Researcher: This site poses a mixed chemical problem. Much of it is oily and aromatic, which calls for nonpolar side chains, yet strand edges and loops also expose backbone groups that can hydrogen-bond, and a few charges sit among them. The target is a DUF3168 domain-containing protein from Pseudomonadota, and the binder is a 64-residue minibinder of three helices.
Target sequence: MYPPVFELLSASSTVAGYVDERIYPHGYAPQRVTVPYVTWDVMGGAPENNLTAVPDTDSIVVRVRVWSDDAQAIYAIGQAVRDCLEPEAHMEDVPMTGRDPETLRAWLAMTFRFWTARFDATSSSS
Starting binder: SLEEELKIKNEIKELIEEGLSGEEIVEKFRKEGLSAKYVESLVYLVIVEEMEREQDEYIKRKQQ

Predicted complex (target, then binder):
């Protein structure tokens, strides 16, 4: 089984208190989503730190972004995300923040590396 | 073709679940004559698609 990002985040009562189940794949949220919310996407080959082309399948890097109308709130929500993901992953880079000029939403991005051996519950005995 | 691509993606999924690294998977298909870059993109897509599928299934189980 791959890193169960949604399950890990939604199991945290602190994260759920902020975002409920508003946790979306592919870095996209539905139109008219209620803030705050979380998005995630898998990073593979896209960052060009050395042009290594193949994603590492024994570790998967996931970018998690927190979005809110309240720029201070993203830090509290980001800490809640870290608290539930860091037991299972390493945060590799310093968190980045910004504000979307179109929606005016503040965002905080964190990058987590998960090692798939910890989650390989779907390994078929073969 | 699209059918061949789906077959390769299913094989990649099985290899990942067996514990092969991305480098090992690319090498396997390179020996079969496929472009390394092509296989690399398919490994990435399999990972992303499987993680999305697992989230969708988890949500469905919670919704009854």
């Amino acid at each position: 089984m791959y890193p169960p990002v949604f399950e890990l985040l939604s199991a945290s009562s602190t994260v759920a208190g902020y975002v409920d189940e508003r946790i979306y794949p592919h870095g996209y949220a539905p139109q008219r989503v209620t803030v705050p919310y979380v998005t995630w996407d898998v990073m593979g080959g896209a960052p060009e730190n050395n042009l290594t082309a193949v994603p590492d399948t024994d570790s998967i890097v996931v970018r998690v972004r927190v979005w809110s109308d309240d720029a201070q709130a993203i830090y509290a929500i980001g800490q809640a995300v870290r608290d539930c993901l860091e037991p299972e992953a390493h945060m590799e880079d310093v968190p980045m923040t910004g504000r979307d000029p179109e929606t005016l939403r503040a965002w905080l991005a964190m990058t987590f590396r998960f090692w798939t051996a910890r989650f390989d519950a779907t390994s078929s005995s073969s | 073709s699209l059918e061949e691509e789906l077959k390769i993606k299913n094989e990649i999924k099985e290899l990942i679940e067996e514990g092969l690294s991305g480098e090992e998977i690319v090498e396997k298909f390179r020996k079969e004559g496929l472009s390394a870059k092509y296989v690399e993109s398919l490994v990435y897509l399999v990972i992303v698609e499987e993680m999305e599928r697992e989230q969708d299934e988890y949500i469905k189980r919670k919704q009854q």

Modeller: In the starting model, the binder's third helix does most of the work. Its I47, E50, M51 and E54 lie on or near the target's Y2, Q55 and Y58 reach F6, and K62 pairs with E21. Helix 1 and helix 2 cover T57 and V54. Everything said here about structure or binding is a computed prediction, not a laboratory result.

Researcher: Take the first trial: I to V at position 16 in helix 1, with E to D at position 23 in helix 2. I16 rests on the target's Y2 and T57, and E23 lies against its V54. How do you rate the pair as a modification to the binder's binding?

Modeller: Harmful, most likely, by the model's ranking, so the template stays as it is. The prediction settles on no reliable pose, so there are no new contacts to read. Both replacements are smaller than the originals and may fill their places less well, but the trial can't divide the blame.

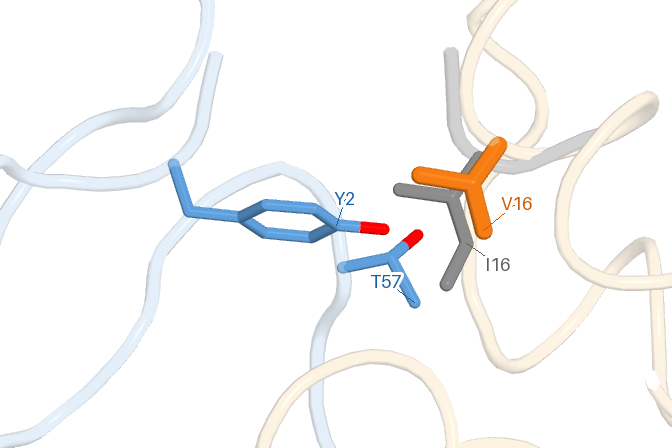
I16V laid onto the earlier design's pose, with the old side chain gray, the new one orange, and target residues Y2 and T57 blue. Here and below, any dashes link polar atoms that lie close in one sampled model; the text follows the consensus of the predictions, so the two can differ.

Researcher: Next trial: E to D at position 17, in helix 1. E17 has no lasting contact with the target. Is the mutation positive, negative, or null for affinity?

Modeller: Null, most likely, in the predictions; the template is unchanged. D17 only grazes the target's M1 and Y2. The charge is the same and the side chain merely shorter, so a small effect is unsurprising where so little was touching.

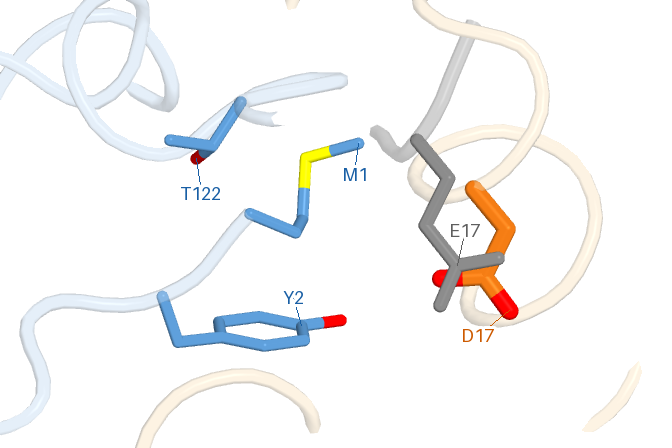
E17D beside target residues M1, Y2 and T122.

Researcher: M to K at position 51, mid-helix 3. M51 sits among the target's Y2, P3, W40 and V42. In which direction does the mutation push binding?

Modeller: Downward, the model predicts, and M51 stays in the template. No trustworthy pose comes back. The likely reason is that lysine brings a positive charge into a pocket of mostly nonpolar and aromatic neighbours, where methionine's oily side chain is at home.

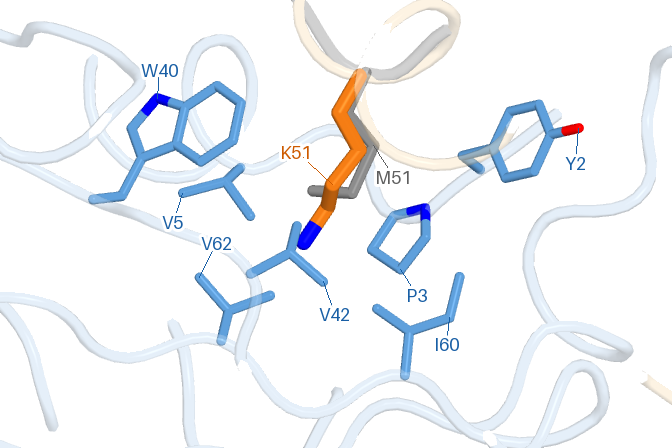
M51K laid onto the earlier design's pose, among target residues Y2, P3, V5, W40, V42, I60 and V62.

Researcher: K to Y at position 62, near the end of helix 3. K62 forms a salt bridge with the target's E21. How do you rate this one?

Modeller: Harmful, most likely, as modelled. The template keeps K62. The predicted complex is too uncertain to show what Y62 touches, but tyrosine has no positive charge to set against E21, and that loss probably matters.

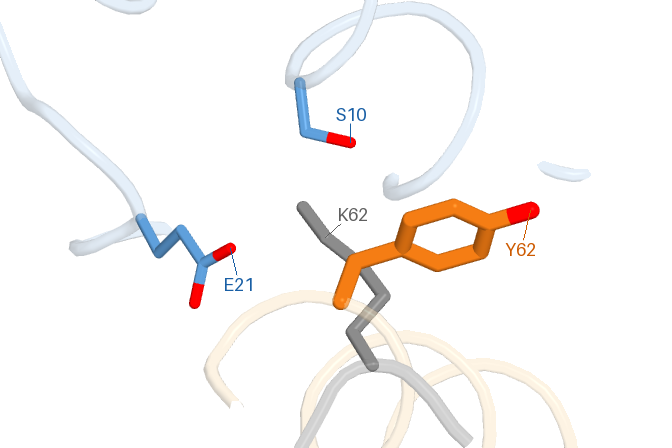
K62Y laid onto the earlier design's pose, near target residues S10 and E21.

Researcher: Now a double: L to A at position 20, in the loop after helix 1, and E to N at position 54 in helix 3. The backbone of L20 hydrogen-bonds to the target's T57, while E54 lies on Y2. Positive, negative, or null for affinity?

Modeller: Negative, most likely, on the computed ranking, and neither mutation is kept. The pose is again unreliable. Both new side chains are smaller, so lost packing is a fair guess, though nothing here shows which change costs more.

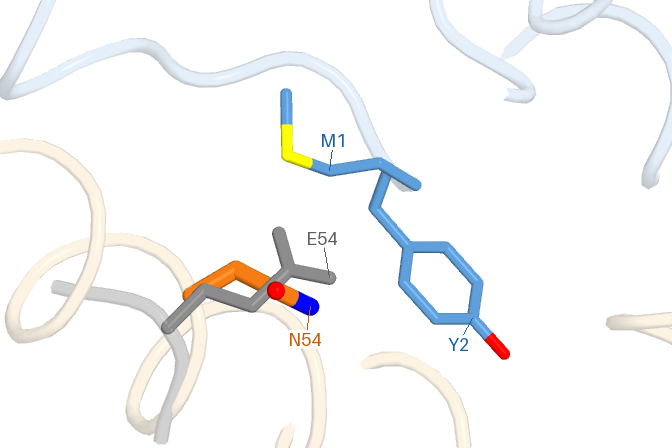
E54N laid onto the earlier design's pose, beside target residues M1 and Y2.

Researcher: Back to position 17, this time E to Q. The glutamate still has no steady partner on the target. Which way does binding move?

Modeller: Nowhere; it is predicted to stay put, and so does the template. Q17 lightly brushes M1. Removing the charge changes little, which suggests that the charge isn't doing much in this template.

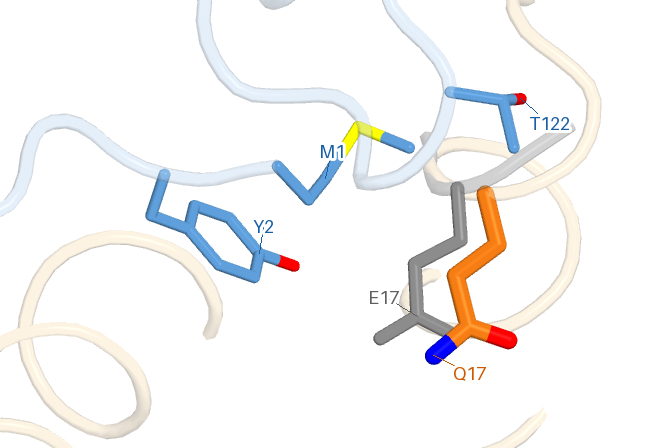
E17Q beside target residues M1, Y2 and T122.

Researcher: E to L at position 50, in helix 3. E50 rests against the target's Y2. How would you rate the swap for the binder's binding?

Modeller: Harmful, most likely, according to the model, so E50 remains. No dependable pose is predicted. The contacts don't explain this: leucine could in principle pack on a tyrosine too, so an oily neighbour alone doesn't guarantee that an oily replacement will do.

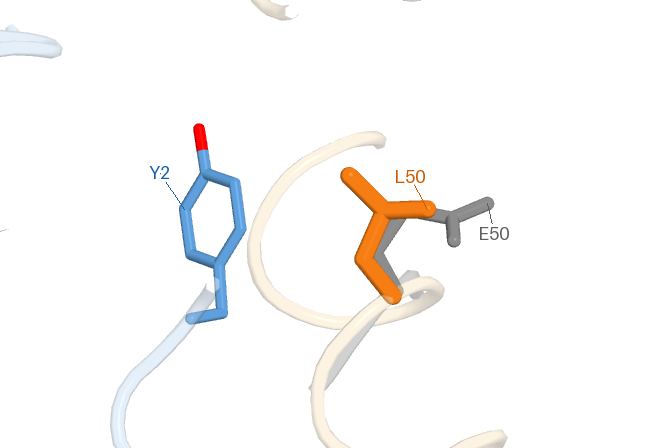
E50L beside target residue Y2.

Researcher: E to Q at position 17 again, now joined by I to L at position 47 in helix 3. E17 lacks a steady contact; I47 packs against the target's Y2 and I60. Positive, negative, or null?

Modeller: Negative, most likely, in the predictions, and the template is untouched. The model gives no clear pose. Since E17Q alone is about neutral, suspicion falls on I47L, or on the two acting together. Leucine is the same size as isoleucine but differently branched, so shape may be the issue.

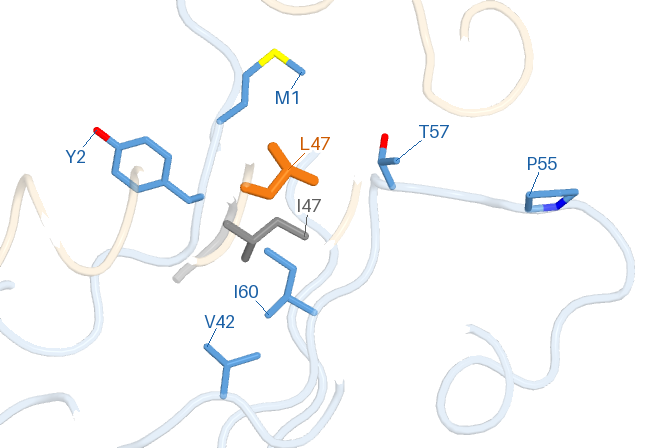
I47L near target residues M1, Y2, V42, P55, T57 and I60.

Researcher: G to K at position 22, at the start of helix 2, with E to Q at position 40 in helix 3. G22's backbone hydrogen-bonds to the target's T57, and E40 lies on A53 and V54. In which direction do the two push binding?

Modeller: Downward, by prediction. Both positions revert to the template's residues. With no confident arrangement to inspect, the cause stays open. Lysine is far bulkier than glycine and could crowd a close contact, but E40Q may contribute as well.

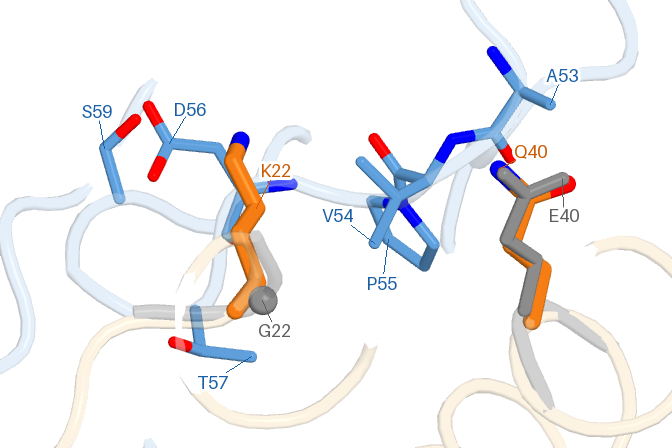
G22K and E40Q laid onto the earlier design's pose, near target residues A53, V54, P55, D56, T57 and S59.

Researcher: L to F at position 20, in the loop. What L20 offers the target is a backbone hydrogen bond to T57. How does the mutation rate?

Modeller: Neutral, most likely, as computed, so the template keeps leucine. F20 makes the same backbone hydrogen bond to T57. That fits the result: the bond doesn't depend on the side chain, which finds no target partner of its own.

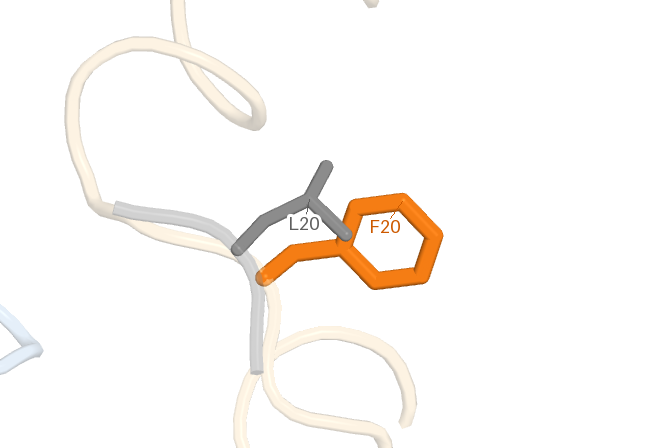
L20F, with no target residue close enough to be drawn.

Researcher: A pair of neighbours in helix 3: V to I at position 43 and Y to I at position 44. V43 packs on the target's P55. Y44 packs on V42 and G44, and its side chain hydrogen-bonds to the backbone of V42. Positive, negative, or null for affinity?

Modeller: Positive, most likely, on the model's ranking. I43 and I44 both enter the template. I44 gives up the hydrogen bond but covers V42, G44, G45 and P55, while I43 lightly meets P55 and T57. Wider nonpolar contact may outweigh the lost bond, though the trial doesn't separate the two.

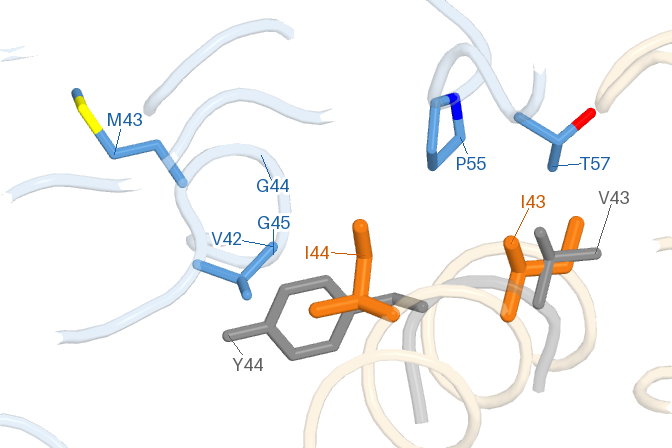
V43I and Y44I among target residues V42, M43, G44, G45, P55 and T57.

Researcher: On that template, G to R at position 22 and E to W at position 40. G22 still offers its backbone to T57, and E40 now packs on V54 and P55. Which way does binding go?

Modeller: Downward, the model expects, and both mutations are dropped. Yet R22 gains plenty: its side chain hydrogen-bonds to the backbone of T57, D58 and S59. W40 packs on T57. But the whole pose shifts, and I16 loses T57, L20 its backbone bond and E23 its hold on V54. Two large side chains probably displace the helices, so local gains come at the cost of older contacts.

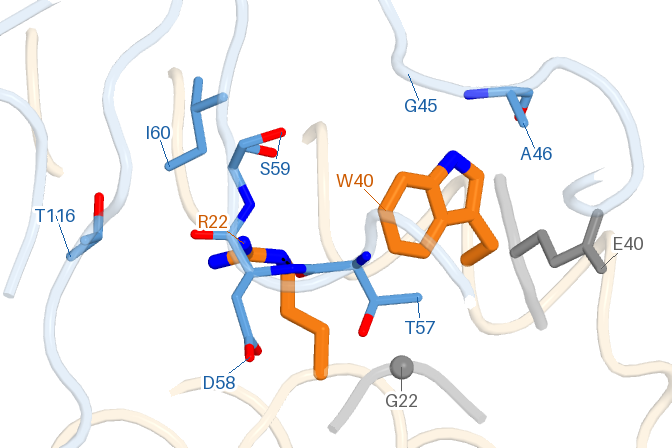
G22R and E40W near target residues G45, A46, T57, D58, S59, I60 and T116.

Researcher: E to V at position 52, in helix 3. E52 packs on the target's P25 and H26 and also hydrogen-bonds to H26. How do you rate this as a modification to binding?

Modeller: Beneficial, most likely, and by a large margin in the predictions. V52 joins the template. It leaves H26 and packs on P25, Y28 and W40 instead. A small nonpolar side chain probably suits a proline and two aromatic rings better than a charged one does. As a single mutation, this result belongs to position 52 alone.

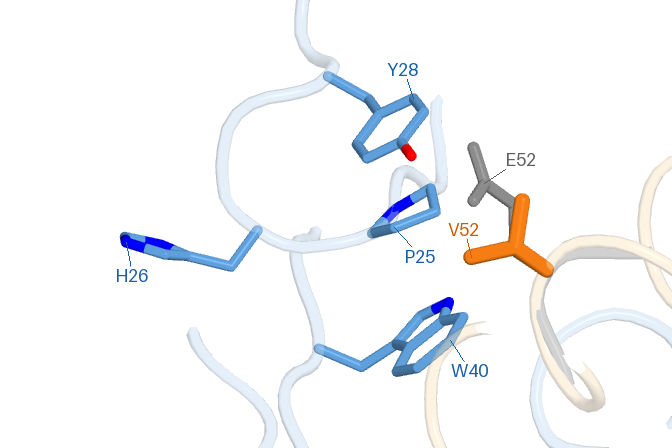
E52V beside target residues P25, H26, Y28 and W40.

Researcher: E to R at position 23 in helix 2, and E to D at position 54 in helix 3. E23 packs on the target's V54, and E54 on its Y2. Positive, negative, or null for affinity?

Modeller: Null, most likely, by the model's estimate; the template keeps both glutamates. R23 only skims V54 and P55, and D54 only skims Y2. Contact thins at both places without a visible penalty, and the contacts don't say why.

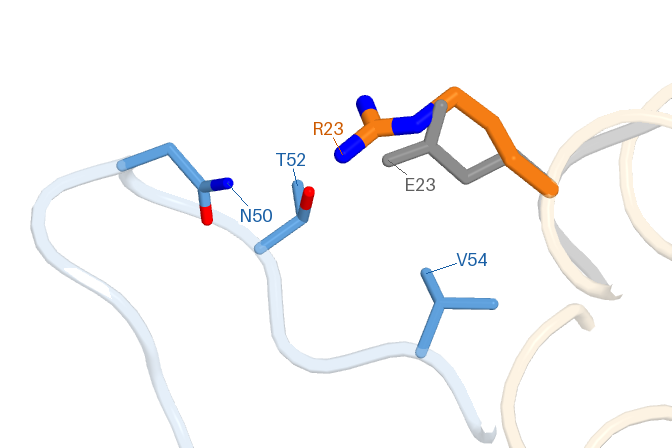
E23R near target residues N50, T52 and V54.

Researcher: Two changes in helix 3: V to Q at position 48 and E to Q at position 54. V48 packs on the target's V42, and E54 on Y2. In which direction do they push binding?

Modeller: Upward, as predicted, and both glutamines are carried forward. Q48 packs on D41 and V42, and its side chain hydrogen-bonds to the backbone of V42. Q54 stays on Y2 without a charge. Elsewhere E17 gains a hydrogen bond to Y2 and Q55 reaches P25, while I16 lets go of Y2. The new bond from Q48 is the likeliest help, but Q54 may share in it.

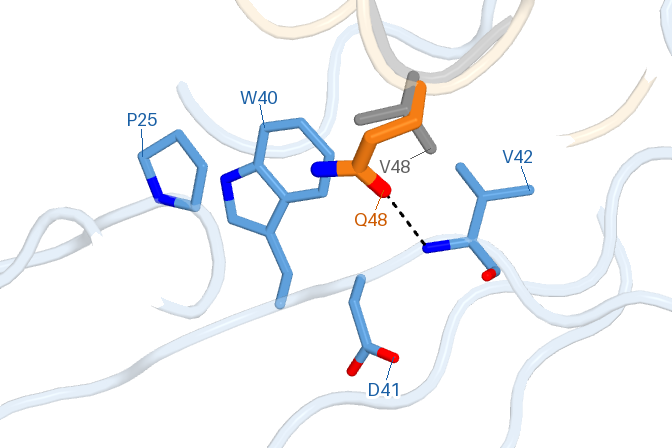
V48Q beside target residues P25, W40, D41 and V42.

Researcher: I to R at position 25, in helix 2. I25 makes only slight contact with the target's T57. How does it rate?

Modeller: Harmful, most likely, in the model's view, so I25 stays. R25 has no lasting target contact, and the damage shows elsewhere: E17 loses its bond to Y2, L20 its backbone bond to T57, and I43 its packing on P55. Perhaps the oily isoleucine helps hold the binder itself together, and a charge there disturbs it.

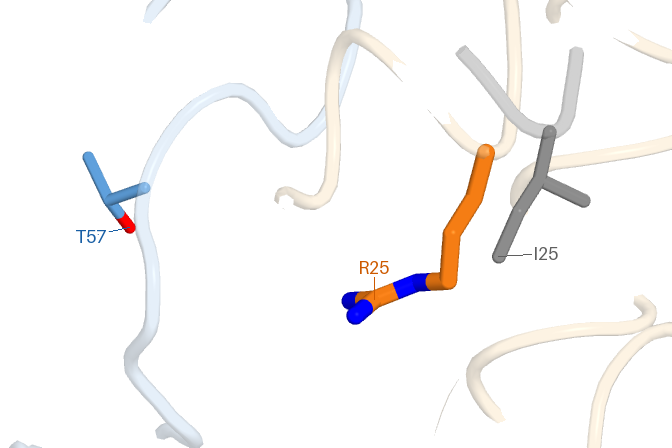
I25R near target residue T57.

Researcher: E to N at position 40 and I to F at position 44, both in helix 3. E40 packs on the target's V54 and P55; I44 on V42, G44 and P55. Positive, negative, or null?

Modeller: Negative, most likely, in the computed ranking; the template holds. N40 just grazes A53. F44 covers G44, G45 and P55 but misses V42. I16 regains Y2, while E17 loses its bond there. The shorter asparagine and the bulkier phenylalanine may both fit less well, and their shares can't be told apart.

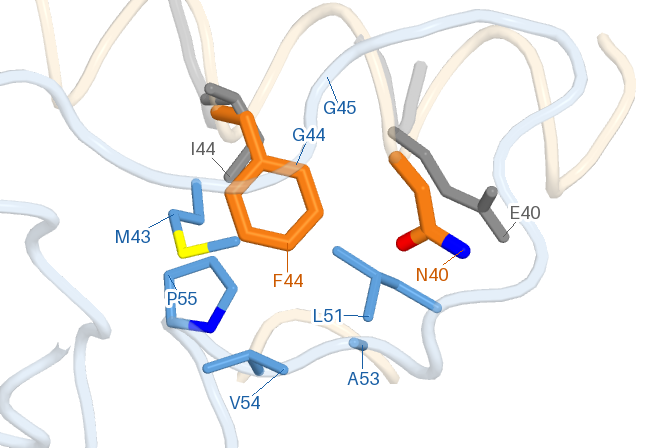
E40N and I44F among target residues M43, G44, G45, L51, A53, V54 and P55.

Researcher: E to V at position 23 in helix 2, with I to T at position 59 in helix 3. E23 packs on the target's V54, and I59 on its F6. Which way do they move binding?

Modeller: Downward, the model predicts, and neither is kept. V23 still packs on V54, but T59 hardly meets F6. I16 gains Y2 and M51 gains V5, while E17 loses its bond to Y2 and I43 its packing on P55. Threonine is smaller and more polar than isoleucine, so the weakened hold on F6 is a plausible cause, though E23V isn't cleared.

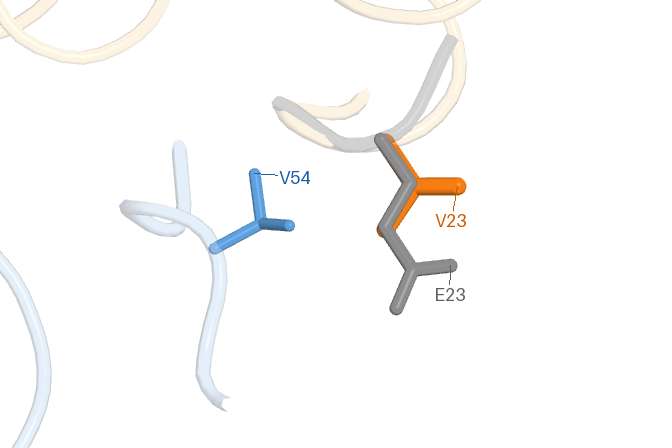
E23V beside target residue V54.

Researcher: Which design stands as the best overall?

Modeller: The template with I43, I44, Q48, V52 and Q54, predicted to bind far better than the start. Whether it binds in reality is unknown.
Final binder: SLEEELKIKNEIKELIEEGLSGEEIVEKFRKEGLSAKYVESLIILVIQEEMVRQQDEYIKRKQQ

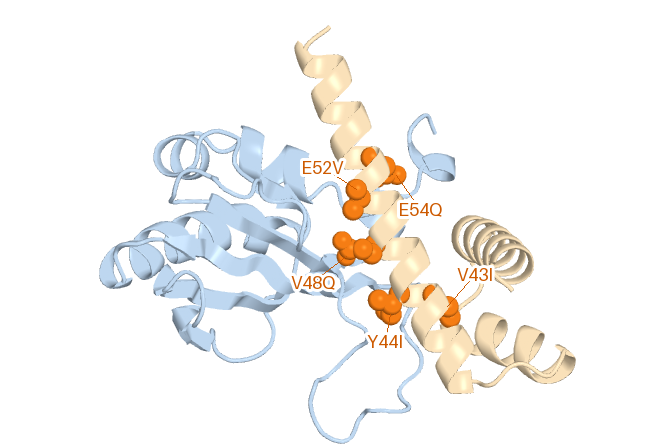
The whole final complex, target pale blue and binder pale orange, with the side chains that differ from the start as orange spheres.

Researcher: So what does this target want from a binder?

Modeller: The predictions favor a third helix that is oily where it meets oily surface. Position 52 wants a small nonpolar side chain against P25, Y28 and W40; that is the clearest lesson. Position 51 wants methionine rather than a charge, and 47 seems to prefer isoleucine to leucine. Isoleucines at 43 and 44 suit the V42, G44 and P55 patch, though they were only tried together.

Polar groups earn their place where they have a partner. Q48 can bond to the backbone of V42, Q55 reaches the backbone of I23 and the side chain of W40, and K62 needs its positive charge for E21. Glutamine at 54 looks acceptable on Y2, but its own share is unproven. E50 is best left alone, even though the contacts don't say why.

On the other helices, keep I25 oily, and keep the backbone bonds from positions 20 and 22 to T57. Side chains at 17 and 20 allow some freedom, at least in the early template. Avoid a charge at 25 or 51, and be wary of bulk at 22 and of replacing E40: every such trial is predicted to do worse, but always with a second mutation present. Above all, judge a new contact by what the rest of the interface gives up for it.